# Designing a minibinder against a bacterial O-methyltransferase

The target is an O-methyltransferase from Gammaproteobacteria, and the sequence used here may be a single domain of it. Its binding site is a largely hydrophobic surface where a helix lies beside several strands and their adjoining loops.

Target sequence: MNFYSYMEILERIGLENDGYETVKENKYLNITKDTGVFLDMMVCIIKPSKVLEIGTSNGYSTLWLAKNLPEKGKLITIEKQSSKAKESMSHIRKVGFENKVTSVVGTVQNYLESNNELFDMIFLDANRLEYLDYYDSLIASLRCGGLLVCDNAISHEEELKPFTCMVEEDKRLLSFTLNVGKGEFLVYKY

Starting binder, 65 residues: METHEERNARLRRRFDAATTPEERQAVADDLADAIREMMKRPKPGDKEPKKAIKSGLKLLLDFMV

Predicted starting complex, target first:
């Protein structure tokens, strides 16, 4: 099955699940297709060797990030719910990207505390209220010259404001928001 | 020599003048390469790259639609 046909299946699964589920933690809350295309474009521009995704859910955004990774590029994706992580890996295997993607089950904070890798690109799409809890280790994990993309920067602007204000005051960082999808806050590290 | 604004205007003209999908893709690739180079060069305190990167990305999104 080709990539785009499989993504249409995941879009339907996401819409059906989130229309049925009443408990937020059981929802997938997938990114929009426009955001997926944007992430693919960023991968094509940056040509990253190492990508970090914070918030796997069922792997919809993970597949967009993996699609055009350079030949030796690797993607690490972090999900705290083991059931969602297992589901995401099943989709990733069906598309044939399993050799590019490593799924880590656990909290972002624990991962970043033990992390020795520097990432060329980070996609931040998890619990926005927790971003400041691991801010220092998050920015330390971003390579100089690297790019962080933070989802929901327009749709959830007020909830993100503590994080975006911290970034805007950080002299190591250059940042701005693009009006694509639900708003993408881009952070470049000098 | 050529400013980021001049490059974007030149690439926009090439895109608008292109008559084949291959020609349009070549323009998009050139813009993507320029954006990547801008992302490699900014230094602390350099204010021009913010506007240049943002405008380049907006233009590339227009080419992709």
């Amino acid at each position: 099955m080709n990539f785009y046909s499989y993504m249409e299946i995941l879009e339907r699964i996401g819409l059906e699940n989130d229309g049925y589920e009443t408990v937020k933690e059981n929802k997938y809350l997938n990114i929009t297709k426009d955001t997926g295309v944007f992430l693919d474009m960023m991968v094509c521009i940056i040509k990253p060797s190492k990508v970090l995704e914070i918030g796997t859910s069922n792997g919809y955004s993970t597949l967009w990030l993996a699609k055009n990774l350079p030949e030796k590029g690797k993607l690490i994706t972090i999900e705290k719910q083991s059931s969602k992580a297992k589901e995401s890996m099943s989709h990733i295997r069906k598309v044939g990207f399993e050799n590019k993607v490593t799924s880590v089950v656990g909290t972002v904070q624990n991962y970043l505390e033990s992390n020795n890798e520097l990432f060329d690109m980070i996609f931040l799409d998890a619990n926005r209220l927790e971003y400041l809890d691991y801010y220092d280790s998050l920015i330390a994990s971003l390579r100089c010259g690297g790019l962080l993309v933070c989802d929901n920067a327009i749709s959830h602007e007020e909830e993100l404001k503590p994080f975006t204000c911290m970034v805007e005051e950080d002299k190591r960082l250059l940042s701005f928001t693009l009006n694509v999808g639900k708003g993408e806050f881009l952070v470049y590290k000098y | 020599m050529e400013t980021h604004e001049e490059r974007n205007a030149r690439l926009r003209r090439r895109f608008d003048a292109a008559t084949t999908p291959e020609e349009r893709q070549a323009v998009a690739d050139d813009l993507a390469d320029a954006i990547r180079e801008m992302m490699k060069r900014p230094k602390p305190g350099d204010k021009e790259p913010k506007k240049a990167i943002k405008s380049g990305l907006k233009l590339l999104l227009d080419f992709m639609v």

Nothing here is measured: the structures are predicted, and each outcome rests on a computed score for the interface.

At the start, the binder's second helix meets target Ile45, Lys47 and Tyr188, and the loop after it rests on Tyr188 and Tyr190. Its third helix runs across the target strand from Leu174 to Leu178 and onto the target helix bearing Phe38, Met41, Met42 and Ile45. Each design makes one replacement in the template, meaning the best binder so far.

## The second helix at the target's strands

M39Y puts tyrosine in place of a methionine in the binder's second helix, and the design is predicted to bind worse than the template. Binder Met39 lies against target Tyr188 and hydrogen-bonds to it through the backbone. The variant cannot be placed reliably on the target, so its contacts are unknown. A rigid ring may fit poorly where a flexible chain can adapt. The starting binder remains the template.

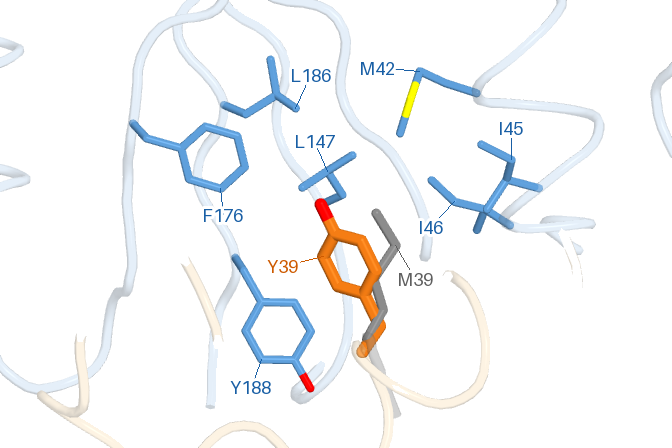
M39Y overlaid on the template's pose, with the old side chain in gray, the new one in orange and target residues, including Ile45, Leu147 and Tyr188, in blue. Each close-up shows one of several predicted models, with close polar atoms joined by dashes; a bond that most other predictions lack is treated as absent in the text.

## The third helix against the target's helix

L61F exchanges leucine for phenylalanine late in the third helix, and computed binding goes up sharply. Binder Leu61 touches target Phe38 and Met41; Phe61 keeps both and also reaches Asp34 and Val180. The broader ring probably fills nonpolar space between the target's helix and a nearby loop. This design becomes the template.

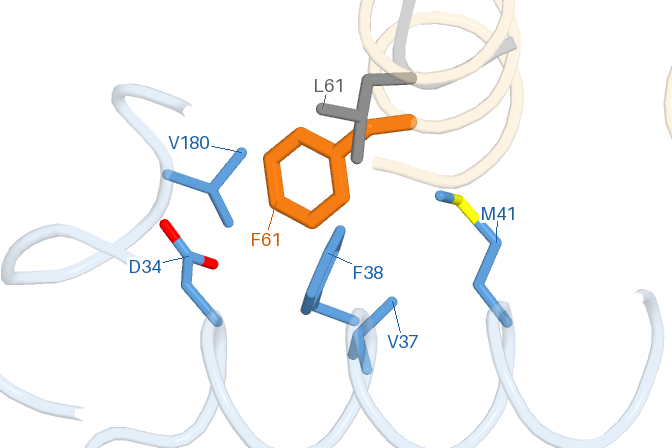
L61F among target Asp34, Val37, Phe38, Met41 and Val180.

L60M, leucine to methionine at the neighbouring position, scores level with the template. Both side chains sit against target Met41 and Ile45, which suggests that either hydrophobic shape covers this patch adequately. The template keeps Leu60.

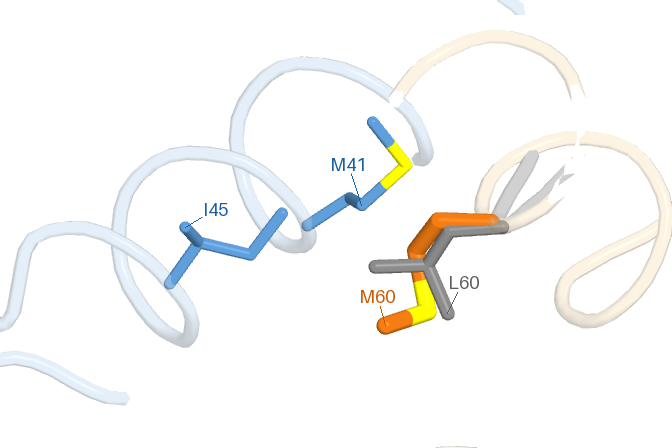
L60M beside target Met41 and Ile45.

## The loop between the second and third helices

P42L turns a loop proline into leucine, and the design is predicted to bind far better. Binder Pro42 rests on target Tyr188 and Tyr190, whereas Leu42 spans Leu174 and Tyr188. Elsewhere, binder Asp33 gains a salt bridge with target Lys47. Leucine's longer reach onto the nonpolar strand surface may explain the gain, and removing proline's backbone constraint may also let the loop settle differently. The template now carries L61F and P42L.

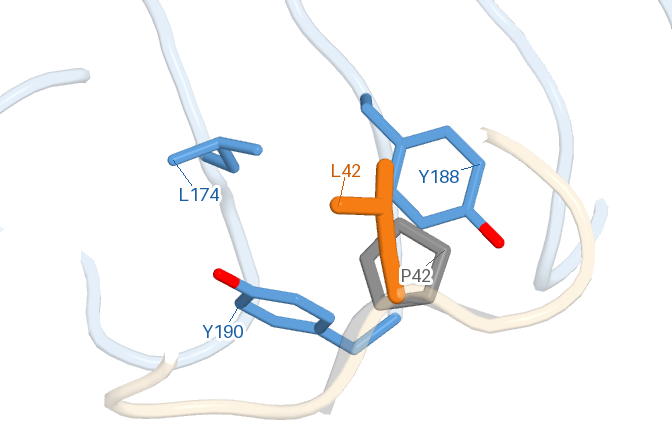
P42L with target Leu174, Tyr188 and Tyr190.

## The third helix across helix and strand

F61V shrinks the binder's phenylalanine to valine and scores below the template. Phe61, which in this template touches target Asp34, Val37, Phe38, Met41 and Val180, gives way to a side chain that reaches only Phe38 and Val180. Other contacts shift too: binder Ala32 picks up target Ile45 and binder Met64 picks up Val37, while the Asp33 salt bridge disappears and binder Leu42 leaves target Leu174. Taken with the leucine result, this suggests that position 61 benefits from a large side chain. Phe61 stays.

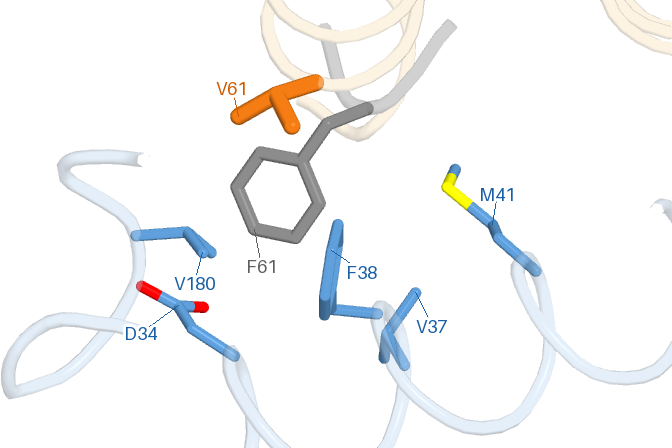
F61V among target Asp34, Val37, Phe38, Met41 and Val180.

With K58L, which trades a third-helix lysine for leucine, computed binding is about unchanged. Binder Lys58 leans on target Leu178 and hydrogen-bonds to the backbone of Asn179. Leucine retains the Leu178 contact but cannot make that bond. Either the bond is worth little or the more hydrophobic side chain makes up for it. The replacement is not carried forward.

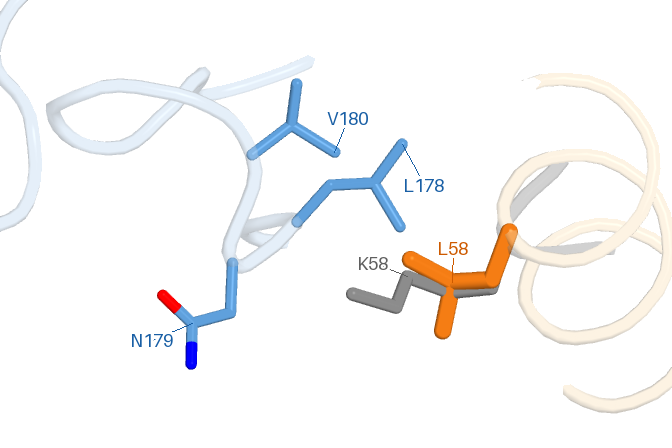
K58L near target Leu178, Asn179 and Val180.

K54T places threonine one helical turn earlier, and the design scores about the same as the template. Binder Lys54 lies along target Phe176 and Leu178 and donates a hydrogen bond to the backbone of Thr177; the short threonine only grazes the two hydrophobic residues. Binder Lys58 also loses its hydrogen bond, while binder Ala32 meets target Ile45 and binder Arg36 is no longer near the like charge of target Lys47. These shifts may offset one another. Lys54 is retained.

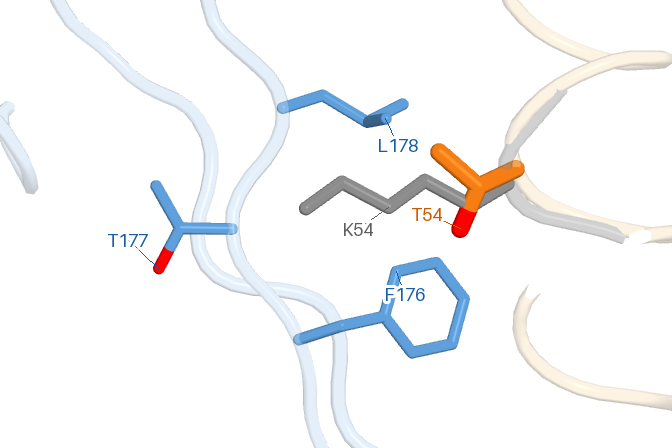
K54T facing target Phe176, Thr177 and Leu178.

K54M, with methionine at the same position, is predicted to bind neither better nor worse. Methionine is long enough to preserve the packing against target Phe176 and Leu178, but the hydrogen bonds from binder positions 54 and 58 to the target backbone both vanish. Those bonds therefore seem dispensable, perhaps because water competes for them. The template is unchanged.

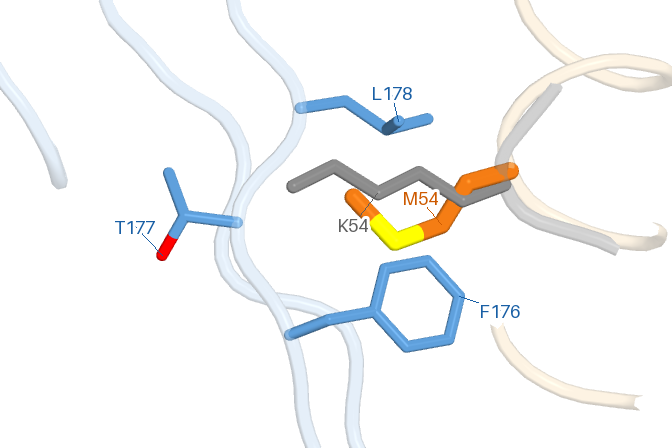
K54M alongside target Phe176, Thr177 and Leu178.

L57S substitutes serine for a leucine in the middle of the third helix, and computed binding goes down steeply. Binder Leu57 bridges the two halves of the site, touching Met41 and Met42 on the target's helix and Phe176 and Leu178 on its strand. No dependable bound arrangement emerges for the variant. A small polar side chain would probably leave a cavity at the centre of this hydrophobic cluster. Leu57 stays in the template.

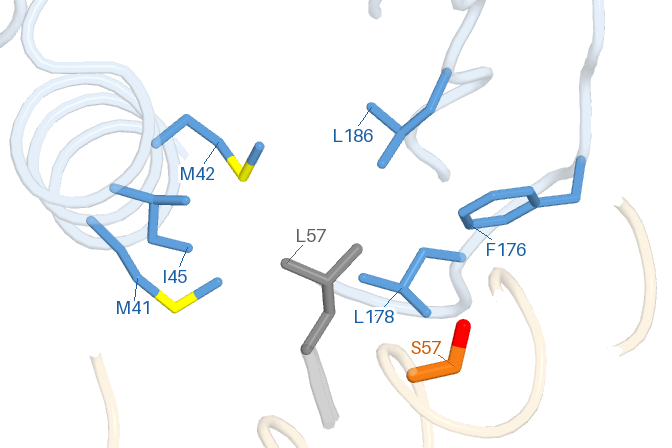
L57S overlaid on the template's pose, among target Met41, Met42, Ile45, Phe176, Leu178 and Leu186.

K58R swaps lysine for arginine, keeping the positive charge, and scores on a par with the template. Binder Arg58 still hydrogen-bonds to the backbone of target Asn179, but neither it nor binder Leu57 now packs against Leu178. Leucine at position 58 keeps only the packing and arginine only the bond, so neither contact looks essential by itself. The template keeps lysine.

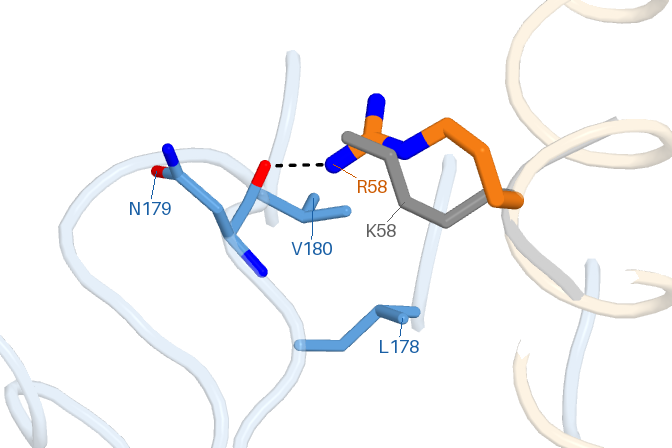
K58R near target Leu178, Asn179 and Val180.

## The loop beside the target's tyrosines

L42F brings phenylalanine into the binder's loop, and predicted binding holds steady. Like leucine, the ring contacts target Leu174 and Tyr188, and it adds Tyr190. Farther away, binder Ala32 gains target Ile45, binder Arg36 parts from target Lys47, and binder Lys54 loses its bond to target Thr177. The position appears to accept a larger nonpolar group without rewarding the extra coverage. Leu42 is kept.

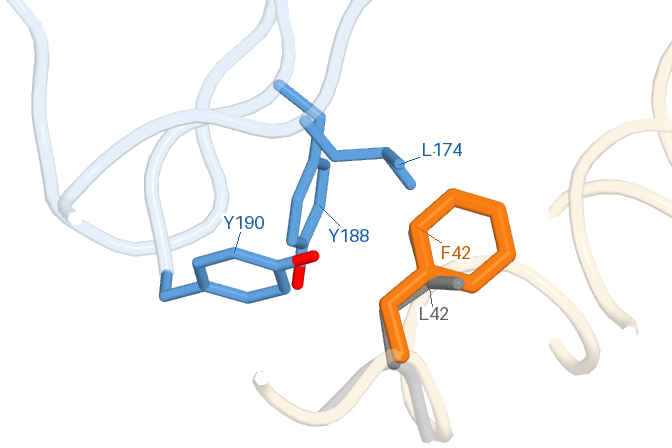
L42F with target Leu174, Tyr188 and Tyr190.

K43R, lysine to arginine at the next loop position, is equivalent to the template by the score. Either side chain only brushes target Tyr190. Binder Arg36 is no longer close to target Lys47 and binder Lys58 loses its hydrogen bond, with no evident net effect. A conservative change at the rim of the interface probably has little to act on, and it is not adopted.

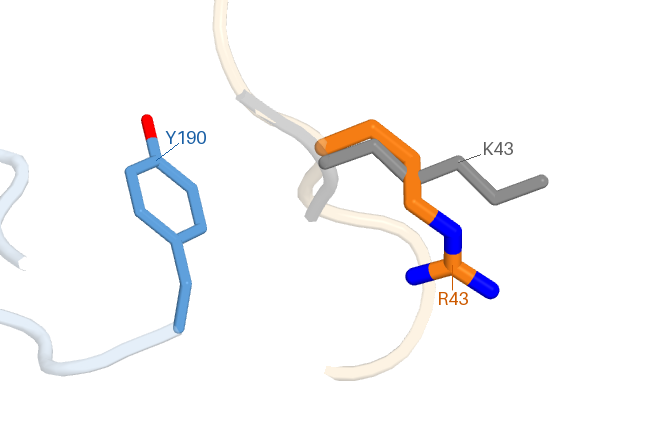
K43R next to target Tyr190.

## The patch at target Met41 and Ile45

L60D introduces aspartate into the third helix, and the design is predicted to bind far worse. Binder Leu60 covers target Met41 and Ile45, while the variant's position on the target is too uncertain to assign contacts. The likely cost is burying a negative charge against nonpolar side chains that cannot replace the water around it. That fits the tolerance for hydrophobic methionine here. Leu60 remains.

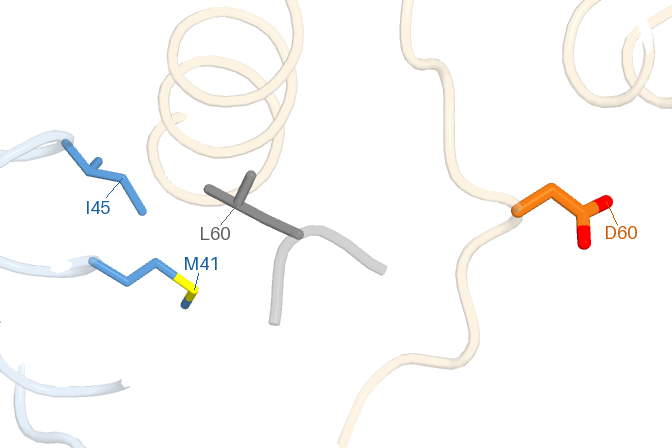
L60D overlaid on the template's pose, beside target Met41 and Ile45.

## The patch at target Leu174 and Tyr188

L42Y changes the loop leucine to tyrosine and scores far below the template. Binder Tyr42 keeps the contact with target Leu174 but loses Tyr188. Since phenylalanine is tolerated, ring size alone is an unlikely cause; the added hydroxyl may lack room or a polar partner and so displace the ring. Of the four residues seen here, the two that score highest touch both Leu174 and Tyr188. The template holds on to Leu42.

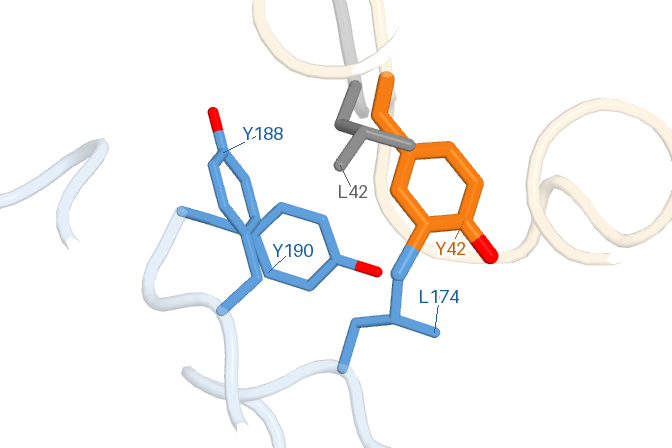
L42Y with target Leu174, Tyr188 and Tyr190.

## The binder's first and second helices

D33W replaces an aspartate in the second helix with tryptophan, leaving computed binding much as it is. Binder Asp33 forms a salt bridge with target Lys47, whereas Trp33 finds no consistent partner on the target. Binder Arg36 also ceases to sit near Lys47, so reduced repulsion may balance the lost attraction. The salt bridge that appeared with P42L thus seems unlikely to be the main source of that gain. Asp33 stays.

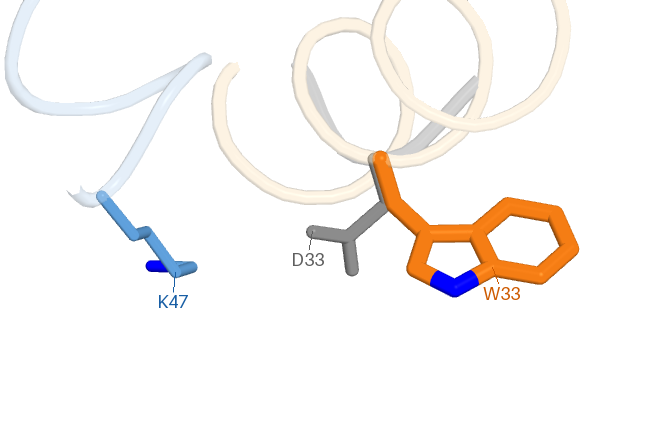
D33W near target Lys47.

N8Y, asparagine to tyrosine in the first helix, is predicted to bind about as well as the template. Neither residue makes a lasting contact with the target, so the neutral result fits a position outside the interface. The replacement is not kept.

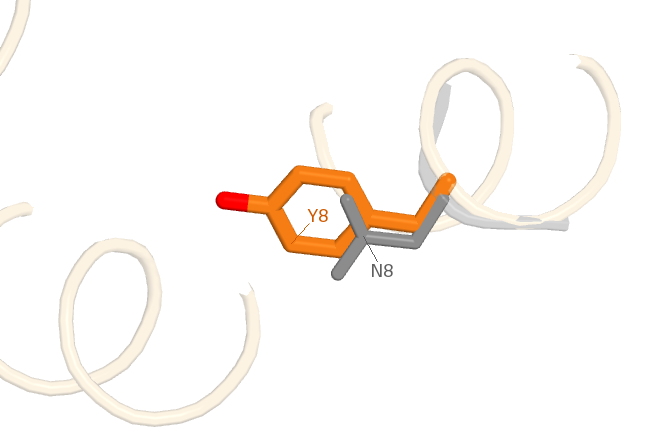
N8Y, with no target residue close enough to be drawn.

## The whole interface

The best design overall carries P42L and L61F. It is predicted to bind far better than the starting binder, and its interface is modelled with confidence.

Final binder: METHEERNARLRRRFDAATTPEERQAVADDLADAIREMMKRLKPGDKEPKKAIKSGLKLLFDFMV

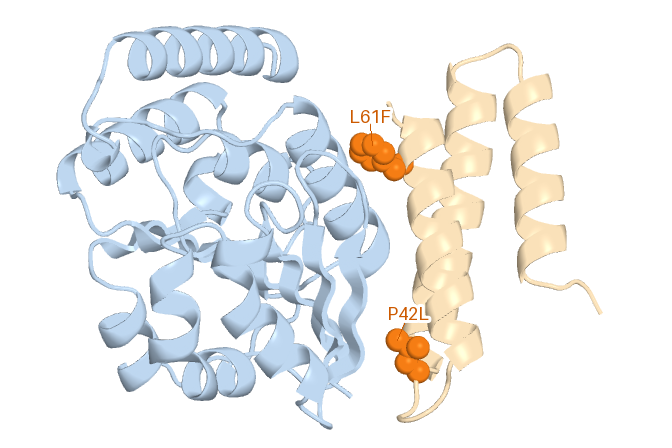
The final complex, with the target in pale blue, the binder in pale orange and the changed side chains, Leu42 and Phe61, as orange spheres.

The predictions favor a binder that presents a continuous hydrophobic face along its third helix. Binder position 57 suits a leucine that spans the target's helix and strand. Position 60 takes leucine or methionine over target Met41 and Ile45. Position 61 does best with phenylalanine, which covers more of the surface around target Phe38 and Val180 than leucine or valine does. Outside that helix, binder position 42 favors leucine or phenylalanine touching both target Leu174 and Tyr188, and position 39 favors methionine over tyrosine.

Binder positions 8, 33, 43, 54 and 58 tolerate the replacements tried, and the salt bridge and hydrogen bonds made by some of them appear secondary to hydrophobic fit. By these predictions, the things to avoid are a small polar residue at 57, a negative charge at 60, a smaller side chain at 61, and tyrosine at 39 or 42.